Mutating an antibody Fv against a halobacterial winged helix-turn-helix regulator

An arginine in a strongly basic loop is the landmark of this site. The target is a winged helix-turn-helix transcriptional regulator from Halobacteria, possibly one domain of the full protein, and the binder is an antibody Fv.

Target sequence: MPGEAEDNGLSDEELDLYGYVSSSKRRVSVVTALKDNPMTPKQVAESADIRLNHVSNVLSELSDEALVTCINPHRKRGRVYRLTEVGDRVSKKVIQNE

Starting Fv: VH: EVKLVESGGGLVKLGGSLKLSCAASGFTFSSYGMSWVRQTPEKRLELVAAIIIDGSETYYPDTVKGLFTISRDNAKNTLYLQMSRLKSEDTALYYCTRALEPEDDLGDLAYWGQGTSVTVSS VL: DIVLTQSTSSLSASLGDRVTITCRASQDIFLNLSWYQQRPDGTVKLLIYYADNLVSGVPSRFSGSGSGTDYSLTITNLEQEDIATYFCQQTLELPPSTFGGGTKLEIK

The predicted pose of the binder on its target:
Amino acid sequence: MPGEAEDNGLSDEELDLYGYVSSSKRRVSVVTALKDNPMTPKQVAESADIRLNHVSNVLSELSDEALVTCINPHRKRGRVYRLTEVGDRVSKKVIQNE
Amino acid sequence: EVKLVESGGGLVKLGGSLKLSCAASGFTFSSYGMSWVRQTPEKRLELVAAIIIDGSETYYPDTVKGLFTISRDNAKNTLYLQMSRLKSEDTALYYCTRALEPEDDLGDLAYWGQGTSVTVSS
Amino acid sequence: DIVLTQSTSSLSASLGDRVTITCRASQDIFLNLSWYQQRPDGTVKLLIYYADNLVSGVPSRFSGSGSGTDYSLTITNLEQEDIATYFCQQTLELPPSTFGGGTKLEIK
């Protein structure tokens, strides 16, 4: 199994999340966009070349799994997302195995 | 016309309490988040409390957390600020403010009242 | 806490001038920056939100710009009514949402 077999640095839960992210090209693209910096959904869409509504859906999915978080949840506009600590570890392994 | 009228300011002793009110009109009060902003004698602005439309979430900076309580009565179109254990640094002009965007957006402060003055003296 | 620095506390200008007021954030605020005008009588108005969006009813001689940590408010064709103190506010974090120290604009 590429990417899974050699990674003893992730917990069992984190390995499950690795599989979750890796199973979707859009999820891979979104975590790749966020790897270095927090971003707005528009910035993610531009960086990943994905339509904004798809980015919003993917960010919601990743938030539900505690892989990303919204910095400013008190706003309806200008929301900014970053990887959580778990999200950062998982995304590094996703990107390493690309 | 959106109108916000603050009241309840005045002179209060160190350690005292005071409750400010803000009467709102000209808009659907229950549809907008509200905040209190104070301006110190040095002219610095500080947002000291914010509340979402149903009152279920409130926000305070550490400087007043546990000392100030924001609340709203949507049936009376009134915003409140209960202040307790007042210190000299709480001396300021207190503004009632309404959010720009309706519903649960607590960012931009589109409308400001005239302010009510609070002076804390020893 | 995000610190906003308005490096110029007082600015003198002539009627008809173009003036620029700056605001620097201690970290990226991702365009979550608003500008306020406080007139001498204490009246406060929101001018600009999300860095460059002009509030309805605000004269078009006001504009906002910037990104990252560096933001500006520009007033063209300065009029007497523009004599005020201008504050920036970051709207990224709450609590606390923080303000700059203000820039007082005067006629010379």
């Amino acid at each position: 199994m590429p990417g899974e077999a050699e990674d003893n640095g992730l917990s069992d839960e984190e390995l499950d999340l690795y599989g979750y992210v890796s199973s979707s090209k859009r999820r891979v693209s979104v975590v790749t966009a966020l790897k270095d910096n927090p971003m707005t959904p528009k910035q993610v869409a531009e960086s990943a070349d994905i339509r904004l509504n798809h980015v919003s859906n993917v960010l919601s999915e990743l938030s539900d799994e505690a892989l990303v978080t919204c910095i400013n949840p008190h706003r309806k506009r200008g929301r900014v997302y970053r990887l959580t600590e778990v999200g950062d570890r998982v995304s590094k392994k996703v990107i390493q195995n690309e | 016309e959106v109108k916000l009228v603050e009241s309840g300011g005045g002179l209060v002793k160190l350690g005292g309490s005071l409750k400010l009110s803000c009467a709102a009109s000209g808009f659907t009060f229950s549809s907008y988040g509200m905040s209190w902003v104070r301006q110190t004698p040095e002219k610095r602005l500080e947002l000291v409390a914010a509340i979402i439309i149903d009152g279920s979430e409130t926000y305070y900076p550490d400087t007043v957390k546990g000392l100030f309580t924001i609340s709203r009565d949507n049936a009376k179109n009134t915003l409140y600020l209960q202040m307790s254990r007042l210190k000299s640094e709480d001396t300021a002009l207190y503004y009632c403010t309404r959010a720009l965007e309706p519903e649960d957006d607590l960012g931009d402060l589109a409308y400001w009242g005239q302010g009510t003055s609070v002076t804390v003296s020893s | 806490d995000i610190v906003l620095t308005q490096s110029t506390s007082s600015l003198s200008a002539s009627l008809g001038d173009r003036v620029t007021i700056t605001c620097r954030a201690s970290q990226d605020i991702f365009l979550n920056l608003s500008w306020y005008q406080q007139r001498p009588d204490g009246t406060v108005k929101l001018l600009i939100y999300y860095a460059d969006n002009l509030v309805s009813g605000v004269p078009s001689r006001f504009s906002g710009s910037g990104s990252g940590t560096d933001y500006s408010l520009t007033i063209t064709n300065l009029e007497q009514e523009d004599i005020a103190t201008y504050f920036c506010q970051q709207t990224l974090e709450l609590p606390p949402s923080t303000f700059g120290g203000g820039t007082k604009l005067e006629i010379k």

Every structure and binding effect here is a computed estimate, and none is an experimental measurement. Numbering runs sequentially along each chain, without an antibody numbering scheme. Binder residues carry VH or VL, and all others belong to the target.

The landmark is R75, flanked by H74, K76 and R77. At the start, VH D105 and VH D108 form salt bridges with it, while VH E101 pairs with R77. Nearby, VL F30 rests on the nonpolar P38 and V80. Each round mutates the parent, the best design so far.

Round 1. VH D104Q+G107E changes two CDR-H3 residues: VH D104 grazes H74 and K76, and VH G107 grazes R75. The prediction places the pair below the parent, which stays. Neither new side chain can be placed with confidence, so the contacts offer no explanation and neither mutation can be blamed alone.

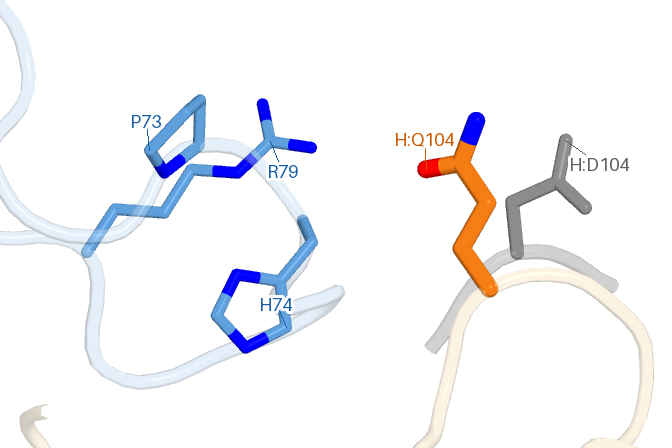
VH D104Q near target P73, H74 and R79, with the old side chain gray, the new one orange and target residues blue. In every panel, a dashed line is a polar contact in that particular model; the discussion ignores those that don't recur across predictions.

Round 2. VH G33A adds a methyl group in CDR-H1, where the glycine has no stable contact with the target. The predicted outcome is a gain in binding, and this becomes the parent. The alanine makes no stable contact either. It may steady the loop by restricting the backbone, but the contacts cannot show that.

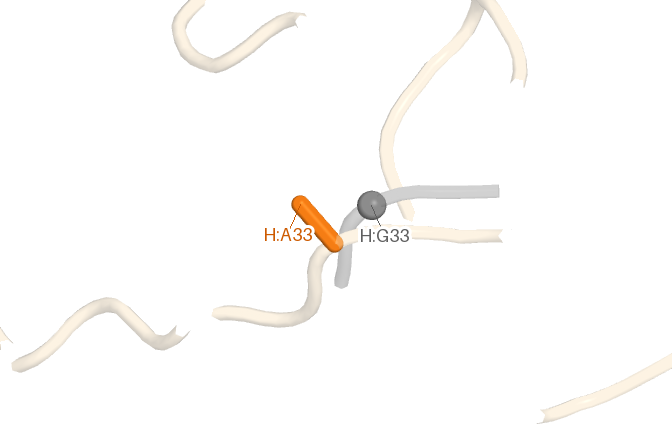
VH G33A, with no target residue near enough to draw.

Round 3. VH E101D+VL E93F shortens an acid in CDR-H3 and replaces another in CDR-L3 with a ring. In this parent, VH E101 only brushes R77, and VL E93 brushes I71 and H74. Modelled target engagement improves, and both mutations are carried forward.

VH D101 forms a salt bridge with R77, and VL F93 settles against I71, which VL L92 releases. VH D108 also reaches R77, VL N32 packs against G78, and VL L94 gains a backbone hydrogen bond to H74. Both charge pairing and nonpolar packing plausibly help, though this round cannot separate them.

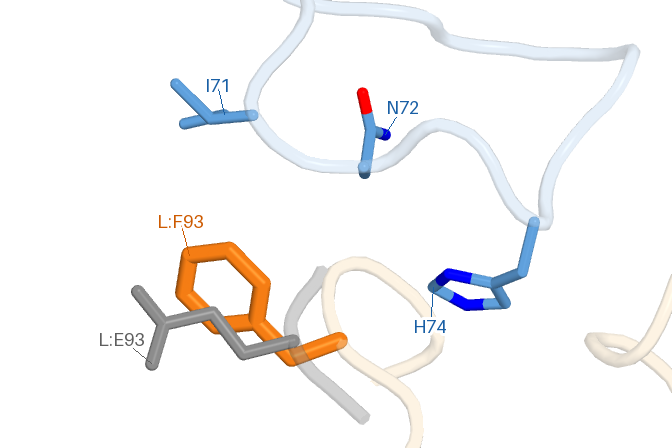
VL E93F beside target I71, N72 and H74.

Round 4. VH D108Q neutralizes an aspartate that bridges to both R75 and R77. Relative to the parent, it is expected to make a poorer binder and is dropped. The glutamine hydrogen-bonds to R75, but both salt bridges go. VL L92 gains a backbone hydrogen bond to N72, while VL L94 loses its bond to H74. A neutral amide probably cannot match a negative charge beside these arginines.

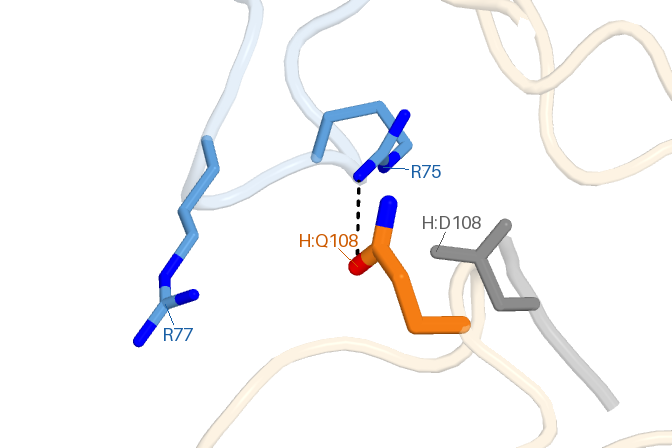
VH D108Q with target R75 and R77.

Round 5. VL F93N replaces the ring lying on I71 with a small polar amide. With it, the complex is predicted to be far more loosely bound, so the parent stays. The asparagine merely skims H74, and R77 loses its contacts with VH D108 and VL Y50. Giving up the nonpolar contact with I71 may unsettle the wider interface.

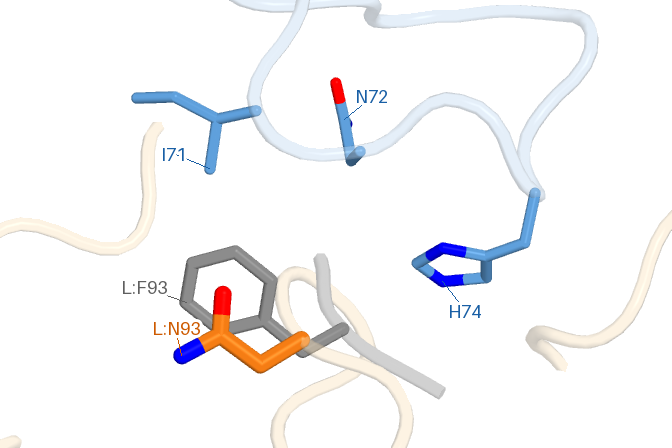
VL F93N near target I71, N72 and H74.

Round 6. VL F30V shrinks the CDR-L1 residue that covers P38, T40 and V80 in this parent. The computation puts it far below the parent, and it is discarded. Valine reaches only V80. VL Y49 gains a hydrogen bond to R77, but VH D108 and VL Y50 lose that arginine, and VL L94 loses its bond to H74. Valine seems too short to span the patch.

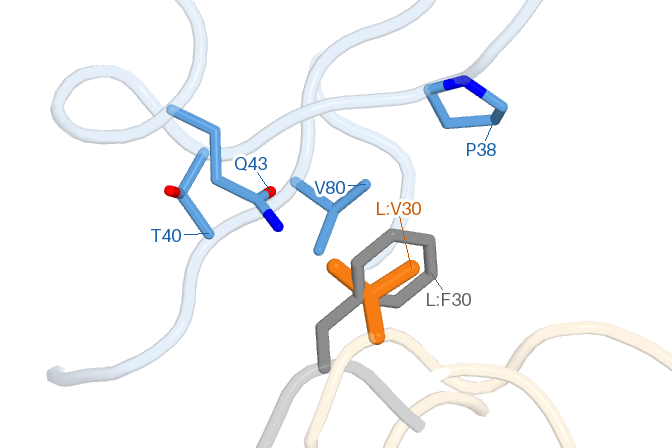
VL F30V facing target P38, T40, Q43 and V80.

Round 7. VL F30I puts isoleucine in place of the same ring over P38, T40 and V80. The predicted outcome is a large loss of binding, and phenylalanine stays. Isoleucine holds P38 and V80 but misses T40. VL T91 gains a backbone hydrogen bond to H74 and VL L92 meets I71, while VL N32 stops packing on G78, and VH D108 and VL Y50 lose R77. Hydrophobicity alone appears insufficient, and a broad, flat ring may be what fits.

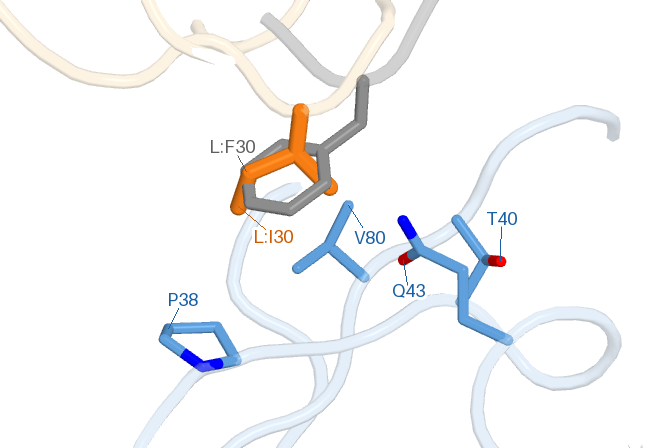
VL F30I facing target P38, T40, Q43 and V80.

Round 8. VL F93W enlarges the aromatic side chain resting on I71. Computed target engagement falls sharply, and the parent stands. Tryptophan still lies against I71, but the bridge from VH D108 to R77 and the bond from VL L94 to H74 disappear. The bulkier ring may shift its neighbours, which suggests that touching I71 is not enough without the right size.

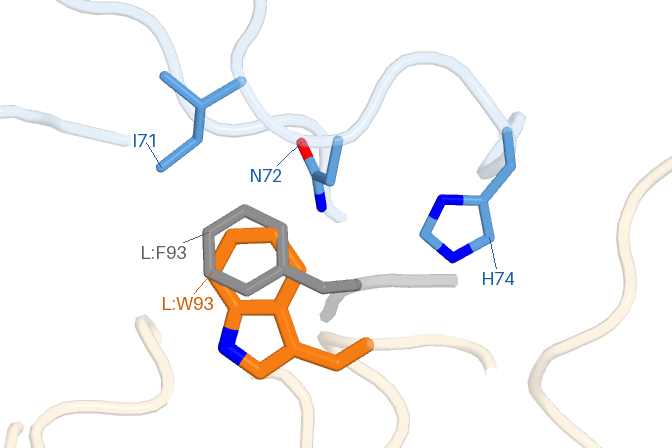
VL F93W beside target I71, N72 and H74.

Round 9. VL L31G removes a CDR-L1 side chain that has no lasting contact with the target. The mutation is predicted to make a better binder than the parent and is carried forward. The glycine makes no contact either, and VL L94 loses its hydrogen bond to H74, so contacts do not explain the gain. Extra backbone freedom might help the adjacent VL F30 and VL N32 settle.

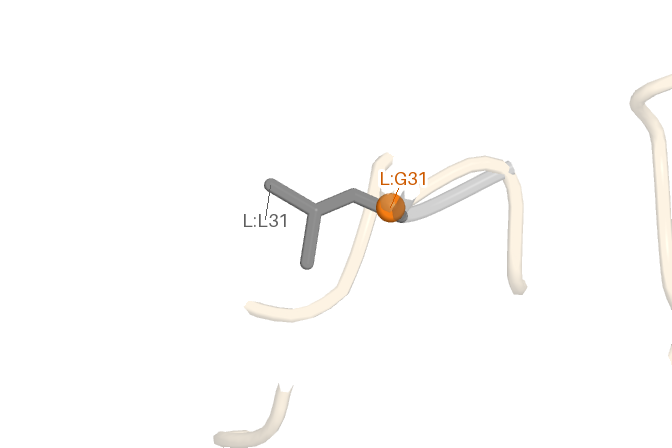
VL L31G, with no target residue within drawing range.

Round 10. VH E57K reverses the charge of a CDR-H2 residue with no stable target contact. The modelled complex seems about as tightly bound as before, and the parent is retained. The lysine also stays clear of the target, probably too far from the basic loop for its charge to matter.

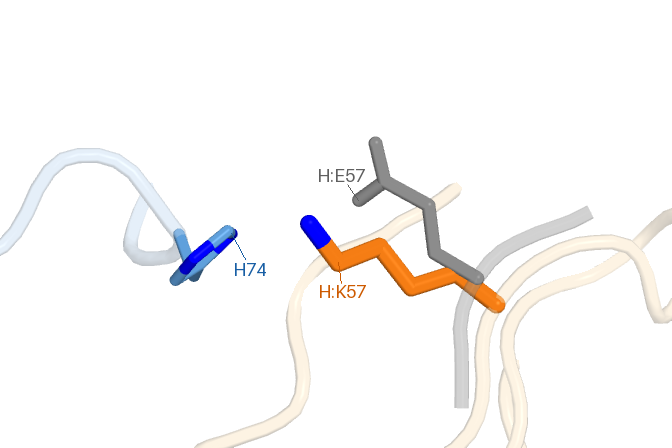
VH E57K and target H74.

Round 11. VH G107D places an acid where glycine just brushes R75. The prediction ranks it below the parent, so glycine stays. The aspartate hydrogen-bonds to H74, but VH D105 loses its packing against R75 and its hydrogen bond to the K76 backbone. Even a complementary charge may cost more than it gains if it crowds the loop.

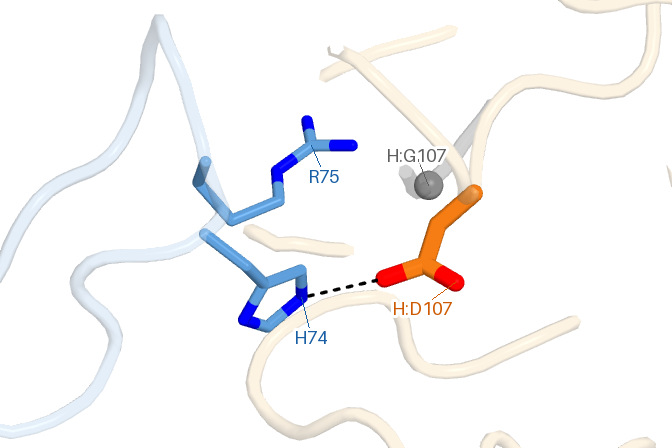
VH G107D near target H74 and R75.

Round 12. VL T91D alters a CDR-L3 threonine that hydrogen-bonds to R75 through both backbone and side chain. The expected outcome is a loss of binding, and the mutation is dropped. The aspartate packs against R75, forms a salt bridge with it and makes a backbone hydrogen bond to H74. However, VH D105 loses its bond to K76, and VL N32 stops packing on G78. R75 already has acidic partners, and another may distort the fit.

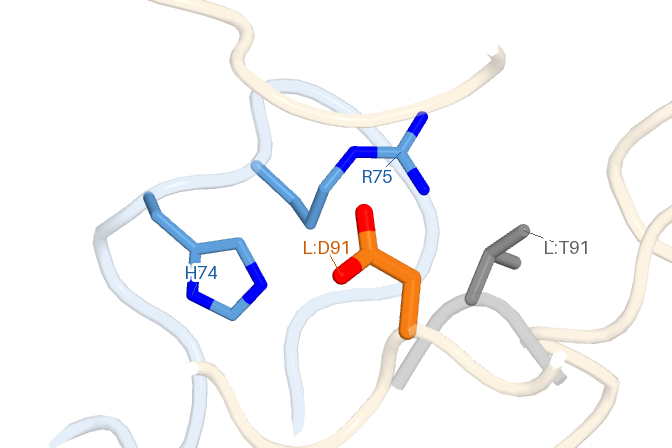
VL T91D with target H74 and R75.

Round 13. VH G107Q+VL Y49A changes the glycine grazing R75 and a framework tyrosine lying against R77. Predicted target engagement is reduced, and neither mutation is kept. The glutamine and VL Y50 now pack against R75, but the alanine makes no stable contact and VH D101 loses its bridge to R77. Crowding in CDR-H3, loss of the tyrosine's support for R77, or both could be responsible.

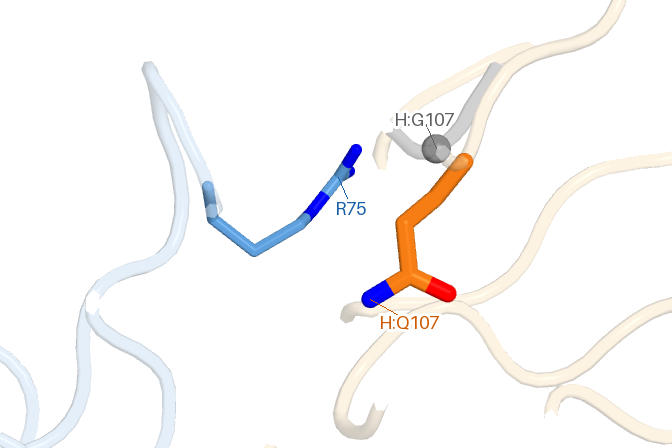
VH G107Q beside target R75.

Round 14. VL F93E restores the starting glutamate in place of the ring on I71. The reversion is predicted to make a far poorer binder than the parent and is discarded. Glutamate finds no stable partner, although VL L92 moves back onto I71. Because VH D101 is still present, this suggests that the phenylalanine contributed to the gain in round 3.

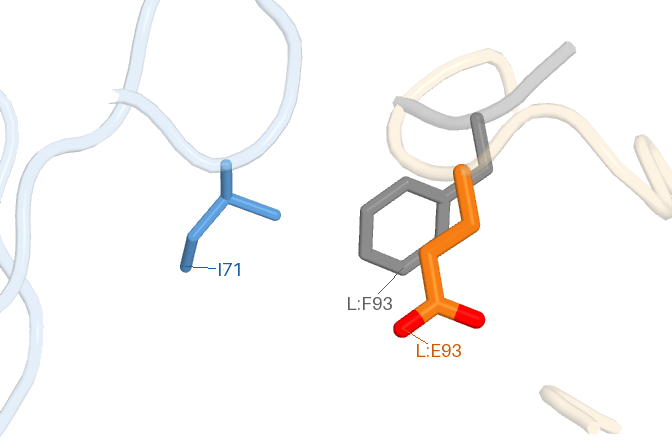
VL F93E and target I71.

Round 15. VH E103G strips a CDR-H3 acid that makes only glancing contact with K76. The computed complex seems about as tightly bound, and the parent is unchanged. Glycine has no stable target contact, so the glutamate probably added little despite its nearness to a lysine.

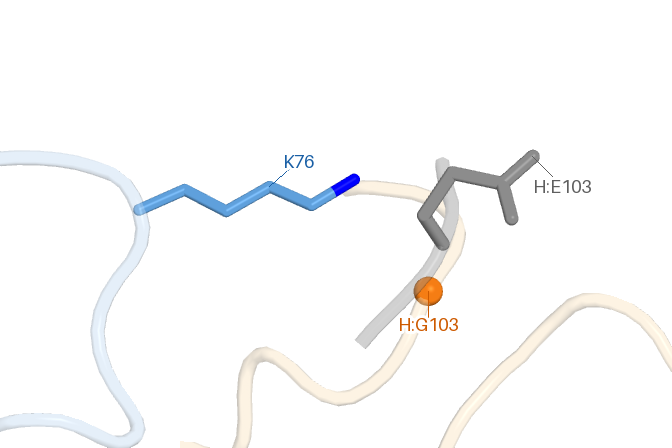
VH E103G near target K76.

Round 16. VL F30E substitutes an acid for the ring packed against P38 and V80. The prediction places it far below the parent, which stays. No reliable placement emerges for the glutamate, so its contacts are unknown. A charge would be expected to suit this nonpolar patch poorly.

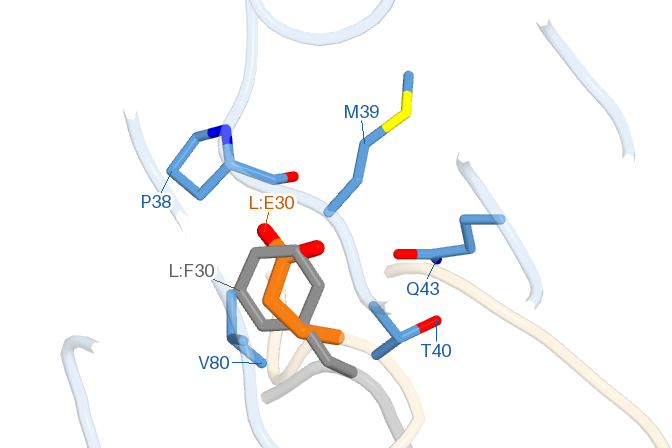
VL F30E with target P38, M39, T40, Q43 and V80.

Round 17. VH L106Q changes a CDR-H3 residue whose backbone hydrogen-bonds to the backbone of H74. The predicted outcome is no real change in binding, and leucine is retained. Glutamine has no stable target contact, which suggests that neither the leucine side chain nor that bond contributes much.

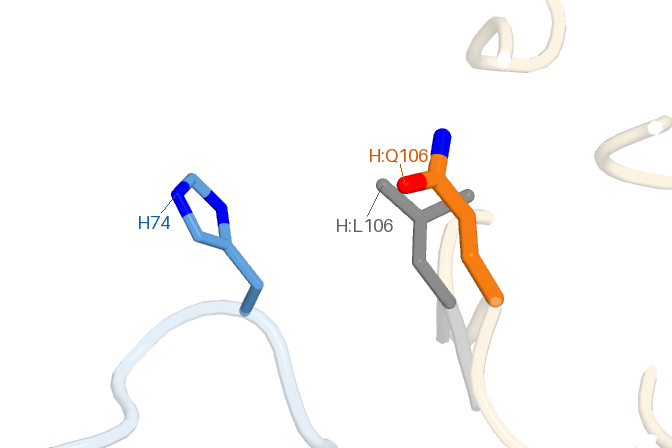
VH L106Q near target H74.

Round 18. VH E103D+VL F93E shortens the acid grazing K76 and replaces the ring on I71. Modelled target engagement is greatly reduced, and the pair is rejected. VH D103 still only grazes K76, and VL E93 skims H74. VL Y50 leaves R77, and VL T91 loses its backbone hydrogen bond to R75. VL F93E caused a large predicted loss alone in round 14, making it the likely cause here.

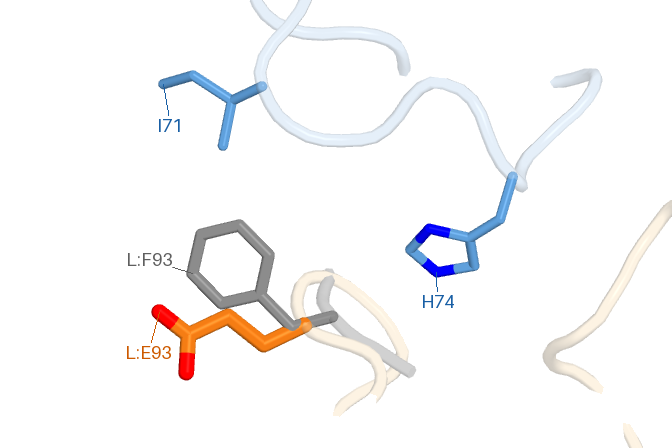
VL F93E near target I71 and H74.

The best design overall is the parent from round 9, carrying VH G33A+VH E101D+VL L31G+VL E93F. It is predicted to bind far better than the starting Fv, with moderate confidence in the modelled interface.

Final Fv: VH: EVKLVESGGGLVKLGGSLKLSCAASGFTFSSYAMSWVRQTPEKRLELVAAIIIDGSETYYPDTVKGLFTISRDNAKNTLYLQMSRLKSEDTALYYCTRALDPEDDLGDLAYWGQGTSVTVSS VL: DIVLTQSTSSLSASLGDRVTITCRASQDIFGNLSWYQQRPDGTVKLLIYYADNLVSGVPSRFSGSGSGTDYSLTITNLEQEDIATYFCQQTLFLPPSTFGGGTKLEIK

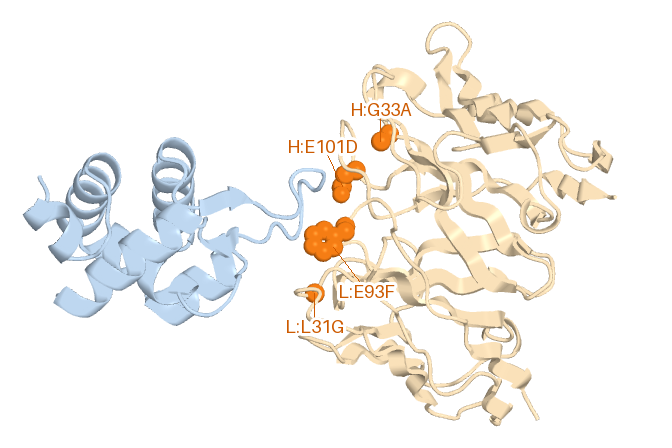
The final complex, with the target pale blue, the binder pale orange and side chains that differ from the start as orange spheres.

The predictions favor a binder that meets the basic loop with well-placed acids and the nonpolar patches with phenylalanines. VH D105 and VH D108 pair with R75, supported by hydrogen bonds from the neutral VL T91. VH D101 pairs with R77, which is also cushioned by VL Y49 and VL Y50. VL F30 covers P38 and V80, and VL F93 covers I71. Every replacement tried for either phenylalanine brings a large predicted loss. Away from direct contact, the favored residues are alanine at VH 33 and glycine at VL 31.

The predictions argue against neutralizing VH D108, adding an acid at VL 91 or replacing VH G107, even where a new bond forms. VH 57, VH 103 and VH 106 tolerate the single mutations tried, but show no predicted gain from them.